# Design review: a minibinder for a YlxP-like protein

The target is a YlxP-like protein from Natranaerobiales, possibly a single domain of it.

Target sequence: MEVGILEIDISIGGIRSLKEKRKILKSTITRLKNKFNLSVAEVGYHDKWQRATLGVAAVSTDKRYLDKILQKSIDMLEKEGHFELIDYQMYFW

Starting binder: SDLDELKRLLLAAFESKLPDEDALAAAIELFLRLRRRAEEAGSSGVTVKRKSRKSGSGSSPPPLSPEYLRGLFEALLKAYAAYLEDERRKALLQ

The two are predicted to dock like this:
């Protein structure tokens, strides 16, 4: 069993409330889960409109697959017009 | 190993819908050890990929608060549950 963890710190543009932030994050999290079969949670900056830290987890017997899907998740987030990626760290066990 | 013990705690949490606070704390502490070892890539053979930080680096990095770690652990627990379900499905097909 291999474990992949991704911690992503993002800036979110074009919003004016926590309600708008939650809508955008919920949509993004759902797309990540559906496209890549990942587990995703908001883990930081819950009370800030324009920041979030996302925690991503995946478990598989295939470490190469884990690397691929976590990298594709980053690429998807970088292509979203609402987000700027500030920082991320990716771990494999 | 730490990974084997984490798997045991995750399995126990999966079988119990509401793990007690002590079991959760133990799983979080083990997760922290594994996370710290992952950052020491040479010592565990683990690959760590990072992107450079920007203007936000002038503020303290977010602390590893209990809420932050609980969120990461919950994500891991769900990923492990999905892995177990996938393995069960494969066994039925074979």
């Amino acid at each position: 069993m291999e474990v992949g963890i991704l911690e992503i710190d993002i800036s979110i543009g074009g919003i004016r409330s926590l309600k708008e932030k939650r809508k955008i994050l919920k949509s993004t999290i759902t797309r990540l889960k559906n496209k890549f079969n990942l587990s995703v949670a908001e883990v930081g900056y819950h009370d800030k409109w324009q920041r979030a830290t996302l925690g991503v987890a995946a478990v598989s017997t295939d470490k190469r697959y884990l690397d691929k899907i976590l990298q594709k998740s980053i690429d998807m987030l970088e292509k979203e017009g609402h987000f700027e990626l500030i920082d991320y760290q990716m771990y494999f066990w | 190993s730490d990974l084997d013990e984490l798997k045991r705690l995750l399995l126990a949490a999966f079988e119990s819908k509401l793990p007690d606070e002590d079991a959760l704390a133990a799983a979080i502490e083990l997760f922290l050890r594994l996370r710290r070892r992952a950052e020491e890539a040479g010592s565990s053979g683990v690959t760590v990929k990072r992107k450079s930080r920007k203007s936000g680096s002038g503020s303290s990095p977010p602390p590893l608060s209990p809420e932050y770690l609980r969120g990461l652990f919950e994500a891991l627990l769900k990923a492990y549950a999905a892995y177990l379900e996938d393995e069960r499905r494969k066994a039925l097909l074979q």

All structures and binding effects here are computed, and would need experiments to confirm them.

## 1. L76F

Binding after L76F is predicted to be far weaker than for the starting design, which stays the running best. Binder L76, in helix 3, lightly touches a hydrophobic patch formed by target V3, I5, A57, V59 and W93. The variant has no reliable bound structure, so the cause is uncertain, but a rigid phenyl ring may not fit there.

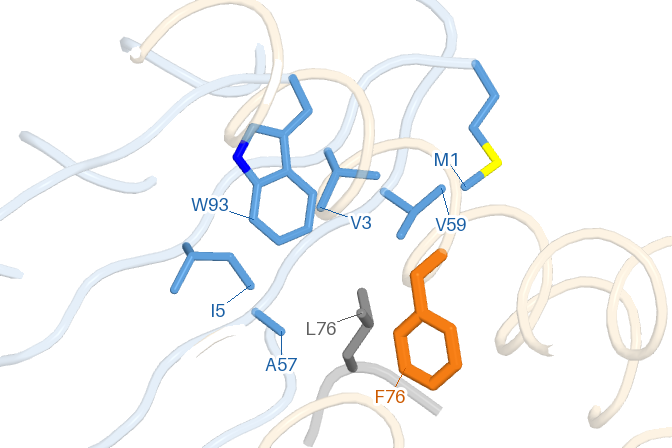
L76F overlaid on the earlier pose, with the old side chain gray, the new one orange, and target residues including V3, I5, A57 and W93 blue. The close-ups each come from a single predicted structure, whose polar contacts are dashed; the text goes by what most predictions agree on, which may be fewer bonds.

## 2. E39L, V48I, S55R and P62V

The variant with E39L, V48I, S55R and P62V is predicted to bind far worse. Binder E39 in helix 2 hydrogen-bonds to target Y91, strand residue V48 grazes target M90 and Y91, and loop residue P62 rests against target Y45. Binder S55, also in the loop, has no stable partner. No convincing complex emerges, and the loss cannot be assigned to one substitution.

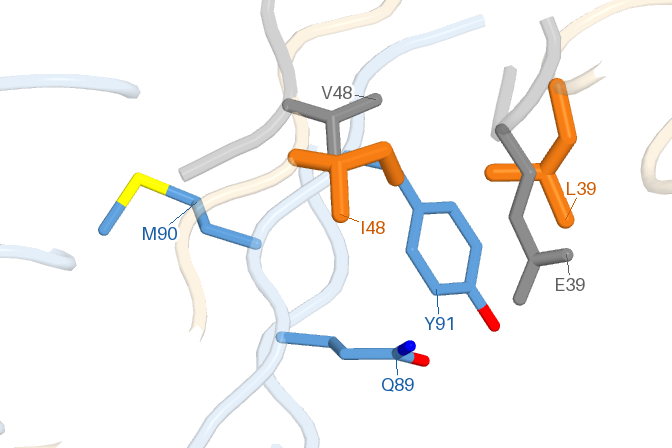
V48I and E39L beside target Q89, M90 and Y91.

## 3. R35N

R35N is expected to weaken binding greatly. Binder R35, in helix 2, forms a salt bridge with target E7 and both hydrogen-bonds to and lies against target Y91. Asparagine is short and neutral, so it probably cannot replace these contacts, although the variant cannot be placed reliably.

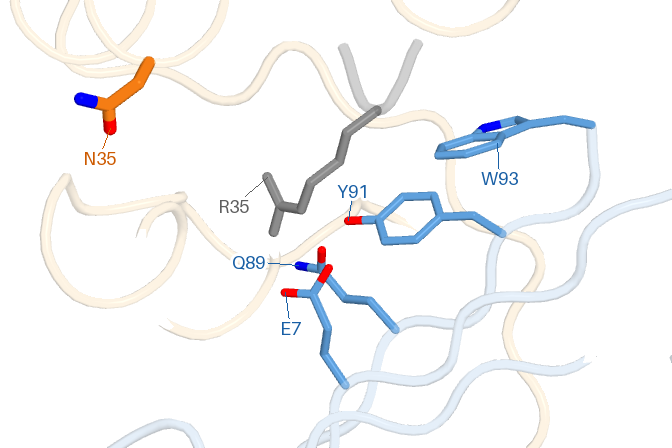
R35N overlaid on the earlier pose, near target E7, Q89, Y91 and W93.

## 4. L3Q

Should L3Q be adopted, the target is predicted to be held far more weakly. Binder L3, in helix 1, only brushes target M1 and V3, which hardly explains why the variant lacks a dependable pose. A polar glutamine might disturb the binder's own helix packing.

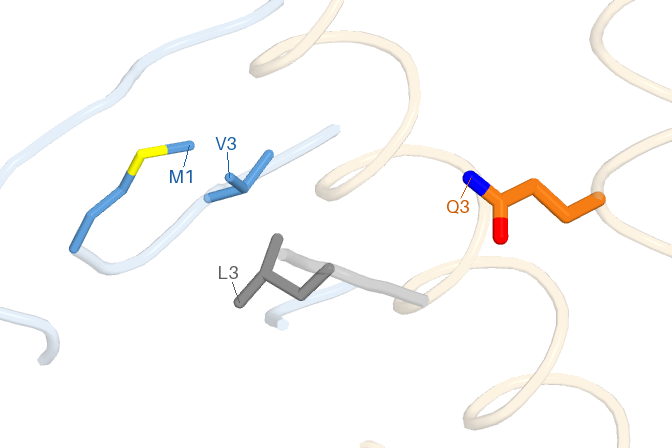
L3Q overlaid on the earlier pose, near target M1 and V3.

## 5. G45P

Predicted binding after G45P is much weaker, with no trustworthy complex. Binder G45 lies in a loop and has no persistent target contact, so the interface offers no explanation. Proline may forbid a backbone shape needed just before the strand.

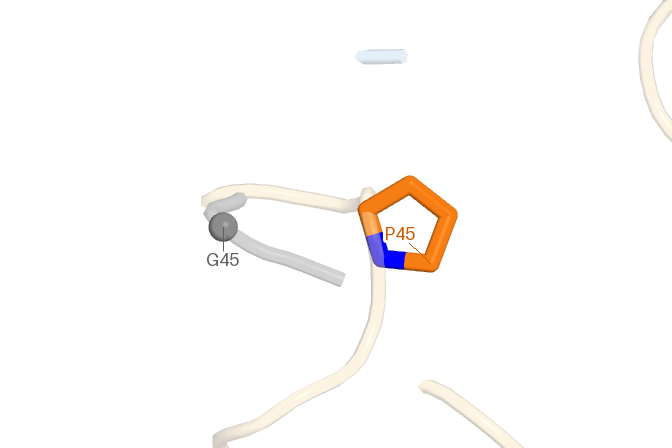
G45P overlaid on the earlier pose, with no target residue near enough to draw.

## 6. R53K

The R53K variant is modelled to bind the target far worse, and its placement is uncertain. Binder loop residue R53 makes only glancing contact with target I86 and D87. Lysine keeps the positive charge, and these contacts do not account for so large a loss.

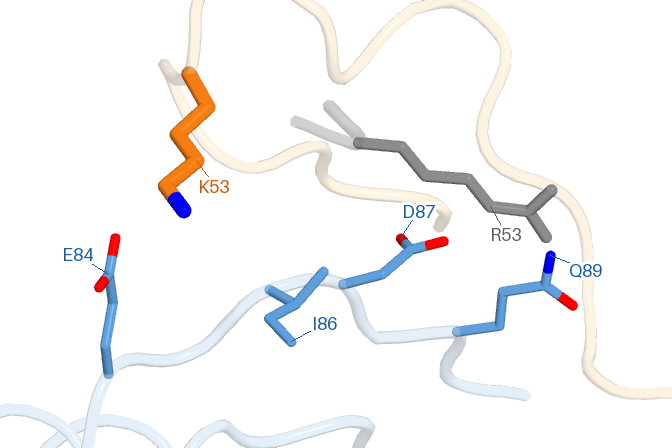
R53K overlaid on the earlier pose, near target E84, I86, D87 and Q89.

## 7. G71A

G71A is expected to weaken binding sharply. Binder G71, in helix 3, sits just within reach of target A41 and V43. Alanine usually favors a helix, but its methyl group may prevent close approach here. The variant gives no firm pose in which to check this.

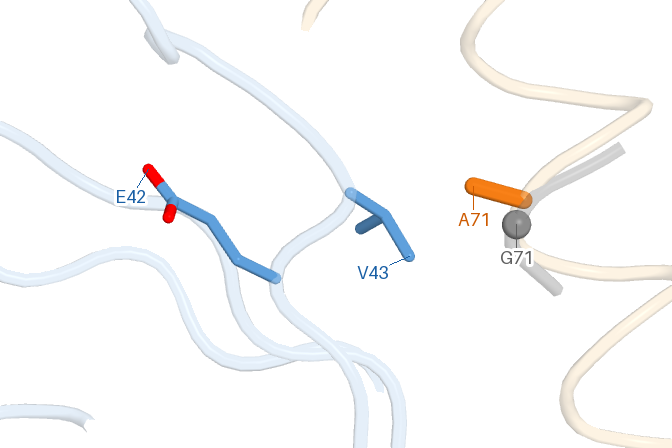
G71A beside target E42 and V43.

## 8. L72N

With L72N, the predicted hold on the target is far weaker. Binder L72, in helix 3, lies against target E7, V43 and G55, whereas the variant has no clear binding mode. Asparagine probably covers this surface poorly and is costly to bury without hydrogen-bond partners.

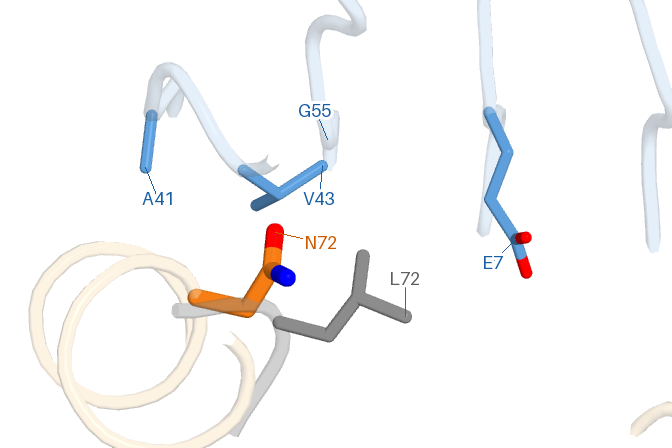
L72N overlaid on the earlier pose, near target E7, A41, V43 and G55.

## 9. E39L

Binding after E39L is predicted to be stronger, and this variant becomes the running best. In helix 2, binder L39 gives up glutamate's hydrogen bond to target Y91 but packs against both Y91 and Q89. Binder R35 also gains a hydrogen bond to target Q89, and binder R50 a salt bridge with target D87.

Nonpolar contact beside the tyrosine ring may be worth more than the lost bond. The loss in variant 2 therefore seems to involve its other substitutions, alone or in combination.

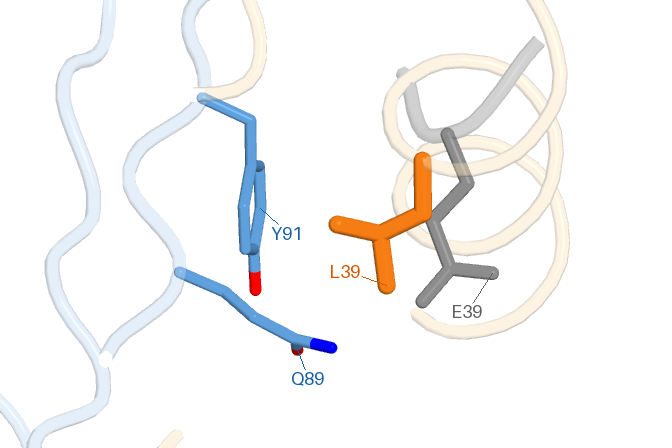
E39L beside target Q89 and Y91.

## 10. T47K

Adding T47K gives a variant predicted to bind far worse. Binder T47, in the strand, skims target M90, Y91 and F92, and the lysine version has no dependable placement. Losing threonine's strand preference, or adding a charge near binder K49, may unsettle this segment in its current sequence context.

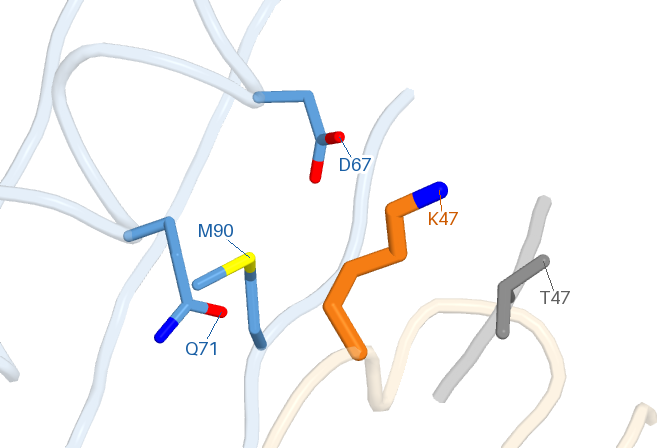
T47K overlaid on the earlier pose, near target D67, Q71 and M90.

## 11. V48M, A75G, L76D and Y80R

V48M, A75G, L76D and Y80R together are expected to weaken binding severely. Binder strand residue V48 grazes target M90. In helix 3, the A75 backbone hydrogen-bonds to target S39, L76 borders the hydrophobic patch, and Y80 rests on target M1 and V59. Charges facing nonpolar surface and a helix-loosening glycine are plausible liabilities, but no substitution is isolated and no credible complex results.

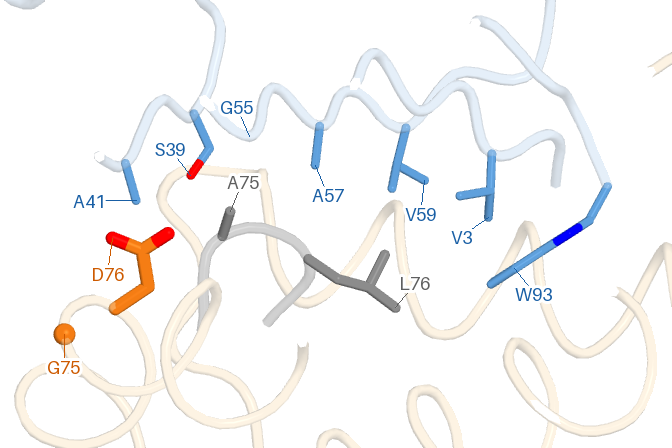
L76D and A75G overlaid on the earlier pose, near target V3, S39, A57, V59 and W93.

## 12. G45D, T47K, V48I and K49Y

Should G45D, T47K, V48I and K49Y be adopted, the target is predicted to be held more tightly. All four join E39L in the running best.

The binder strand appears to slide by two residues along the target's strand. Binder K47 inherits the former role of K49: a salt bridge with target D67, plus backbone pairing and packing with target M90. Binder Y49 pairs with the backbone of target Y88 and packs along L85 to Y88, while binder I48 only brushes target Y88 and Q89. In the preceding loop, D45 forms a salt bridge with target K63, where glycine offered a backbone hydrogen bond.

Nearby, binder K51 switches its salt bridge from target E78 to E84. Binder R50 trades its salt bridge with target D87 for packing, and replaces binder R35 in hydrogen-bonding to target Q89. Since T47K alone fares badly, the substitutions probably depend on one another, and none earns the credit separately.

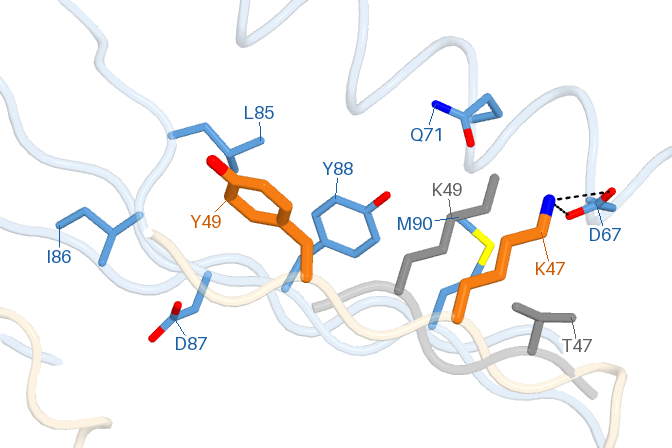
K49Y and T47K, with the old binder overlaid on the new pose, near target D67, L85 to Y88 and M90.

## 13. L6G, L39V, K51I and A75R

Computed binding after L6G, L39V, K51I and A75R is far weaker, with no settled pose. Binder L6 in helix 1 contacts target W93, and binder L39 covers target Q89 and Y91. Loop residue K51 bridges to target E84 and pairs with the backbone of target I86, while binder A75 bonds to target S39. Reduced packing, a lost charge and crowding by arginine could each contribute.

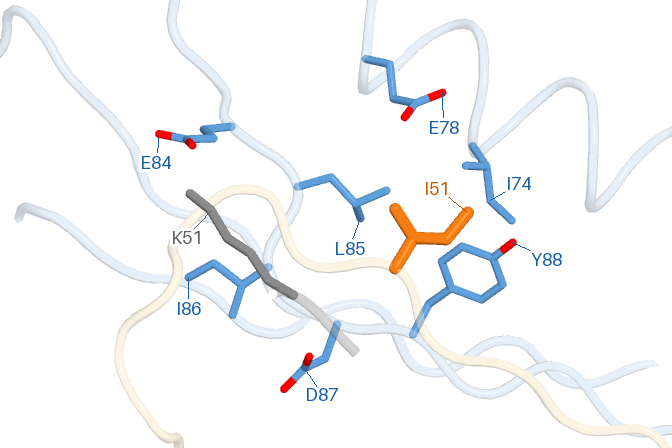
K51I overlaid on the earlier pose, near target E78, E84, I86 and D87.

## 14. R35E, R50N, E67V and Y83Q

The variant with R35E, R50N, E67V and Y83Q is predicted to bind much worse and cannot be positioned with confidence. R35E puts a like charge opposite target E7. R50N shortens a strand side chain that contacts target D87 and Q89, and Y83Q removes a helix 3 ring from target M1 and V59 to T61. Binder E67, in the same helix, scarcely meets target V43. Repulsion is plausible, but the effects cannot be separated.

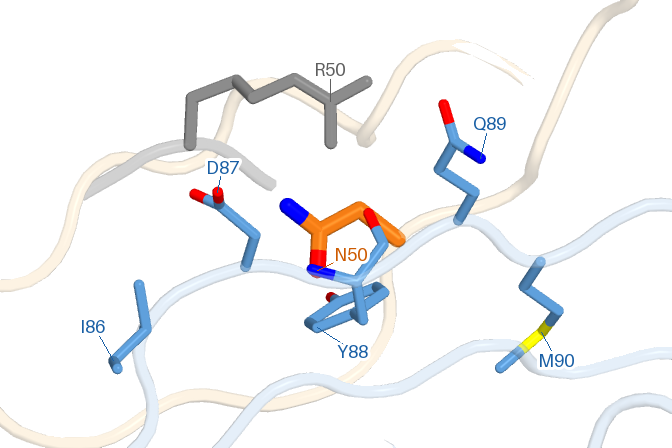
R50N overlaid on the earlier pose, near target I86 to M90.

## 15. A38K

A38K is expected to improve binding, and it enters the running best. In helix 2, binder A38 packs only against target Y91. Lysine extends along target Y91, F92 and W93 and hydrogen-bonds to the F92 backbone. Its hydrocarbon stem and polar tip seem well matched to this aromatic strand end.

Elsewhere, binder L6 gains packing with target V3, binder L72 exchanges target V43 for G55, and binder L39 and R50 stop packing against target Q89.

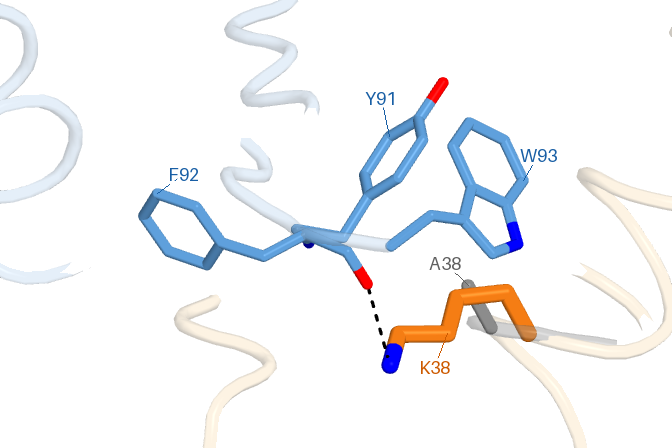
A38K beside target Y91, F92 and W93.

## 16. P62R

Should P62R be adopted, the target is expected to be held more weakly. Binder loop residue P62 sits against target Y45 and T53, whereas arginine forms salt bridges with target E7, D9 and D87. Despite some packing gains elsewhere, binder L6 and K38 lose their packing against target W93. The new charge pairs may not repay the lost packing and loop rigidity.

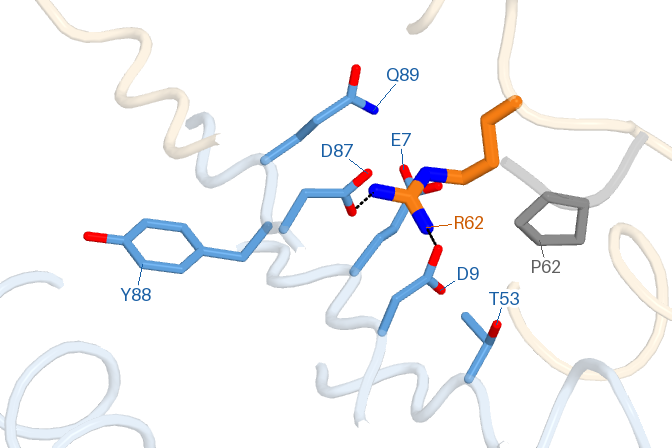
P62R, with the old binder overlaid on the new pose, near target E7, D9, T53 and D87.

## 17. K47G

Binding after K47G is predicted to be far weaker. Glycine only grazes target Y88 and M90, losing lysine's salt bridge with target D67 and its backbone pairing and packing with M90. Binder D45 also loses its salt bridge with target K63. This suggests that K47 anchors the strand in its shifted alignment, even though lysine was harmful when introduced alone.

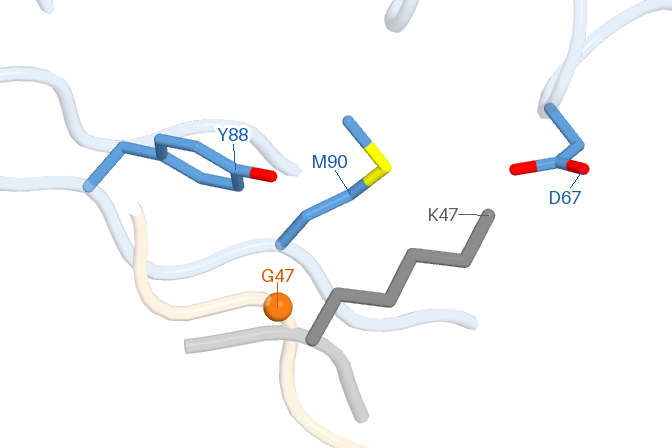
K47G beside target D67, Y88 and M90.

## 18. Y83A

The Y83A variant is computed to bind the target worse. In helix 3, binder Y83 spans target M1, V59, S60 and T61, while alanine retains only M1 and V59. Among other shifts, binder L6 stops packing against target V3 and W93, and binder L76 picks up target V3. The ring's broad reach probably matters.

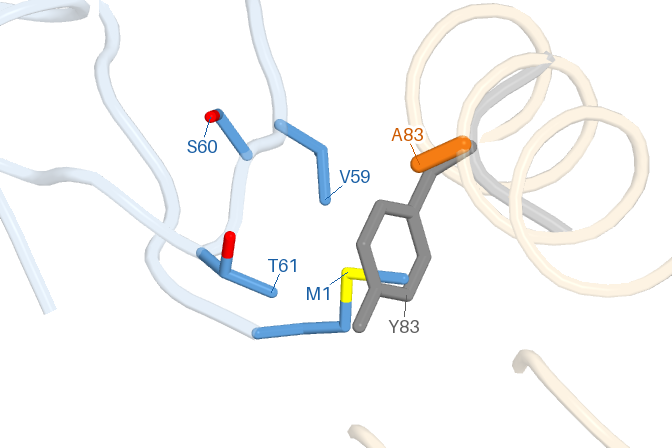
Y83A beside target M1, V59, S60 and T61.

## 19. Y49F

Y49F is expected to leave binding about as it is, and the running best keeps tyrosine. In the binder strand, phenylalanine preserves the packing along target L85 to Y88 and the backbone pairing with Y88. The hydroxyl therefore appears dispensable.

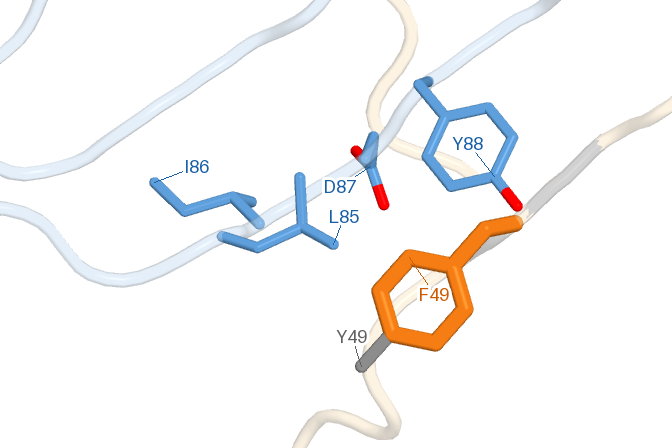
Y49F beside target L85, I86, D87 and Y88.

## The best design and what the target favors

The best design is variant 15, which carries A38K, E39L, G45D, T47K, V48I and K49Y. It is predicted to bind far better than the starting design, with a confidently modelled interface.

Final binder: SDLDELKRLLLAAFESKLPDEDALAAAIELFLRLRRRKLEAGSSDVKIYRKSRKSGSGSSPPPLSPEYLRGLFEALLKAYAAYLEDERRKALLQ

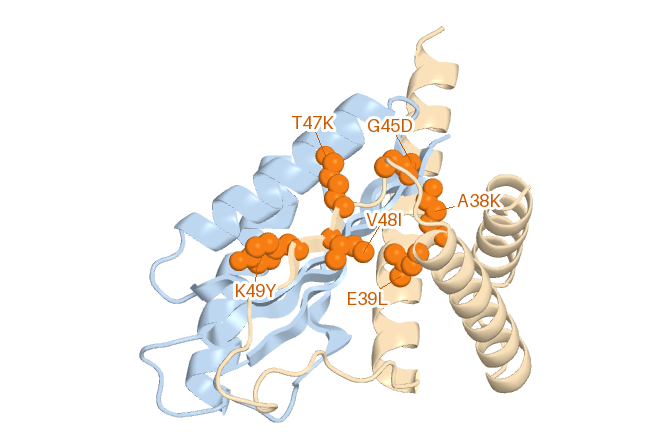
The final complex, with the target pale blue, the binder pale orange, and side chains that differ from the start as orange spheres.

The predictions favor a binder strand segment that pairs with the backbone of target I86, Y88 and M90. Complementary charges accompany it: binder D45 meets target K63, binder K47 meets target D67, and binder K51 meets target E84. Either tyrosine or phenylalanine serves at binder position 49. This segment is best treated as a unit, because a substitution's effect can depend on its neighbors.

On binder helix 2, the models prefer arginine at 35 for target E7, lysine at 38 along target Y91 to W93, and leucine at 39 against target Y91. On helix 3, where binder Y68 hydrogen-bonds to target E7, they favor glycine at 71, leucines at 72 and 76, and a broad ring at 83. Leucines at binder positions 3 and 6 help cover target W93.

The predictions argue against polar replacements at binder positions 3 and 72, added bulk at 71 and 76, proline at 45, and lysine at 53. They also favor keeping the packing of binder P62 over exchanging it for salt bridges.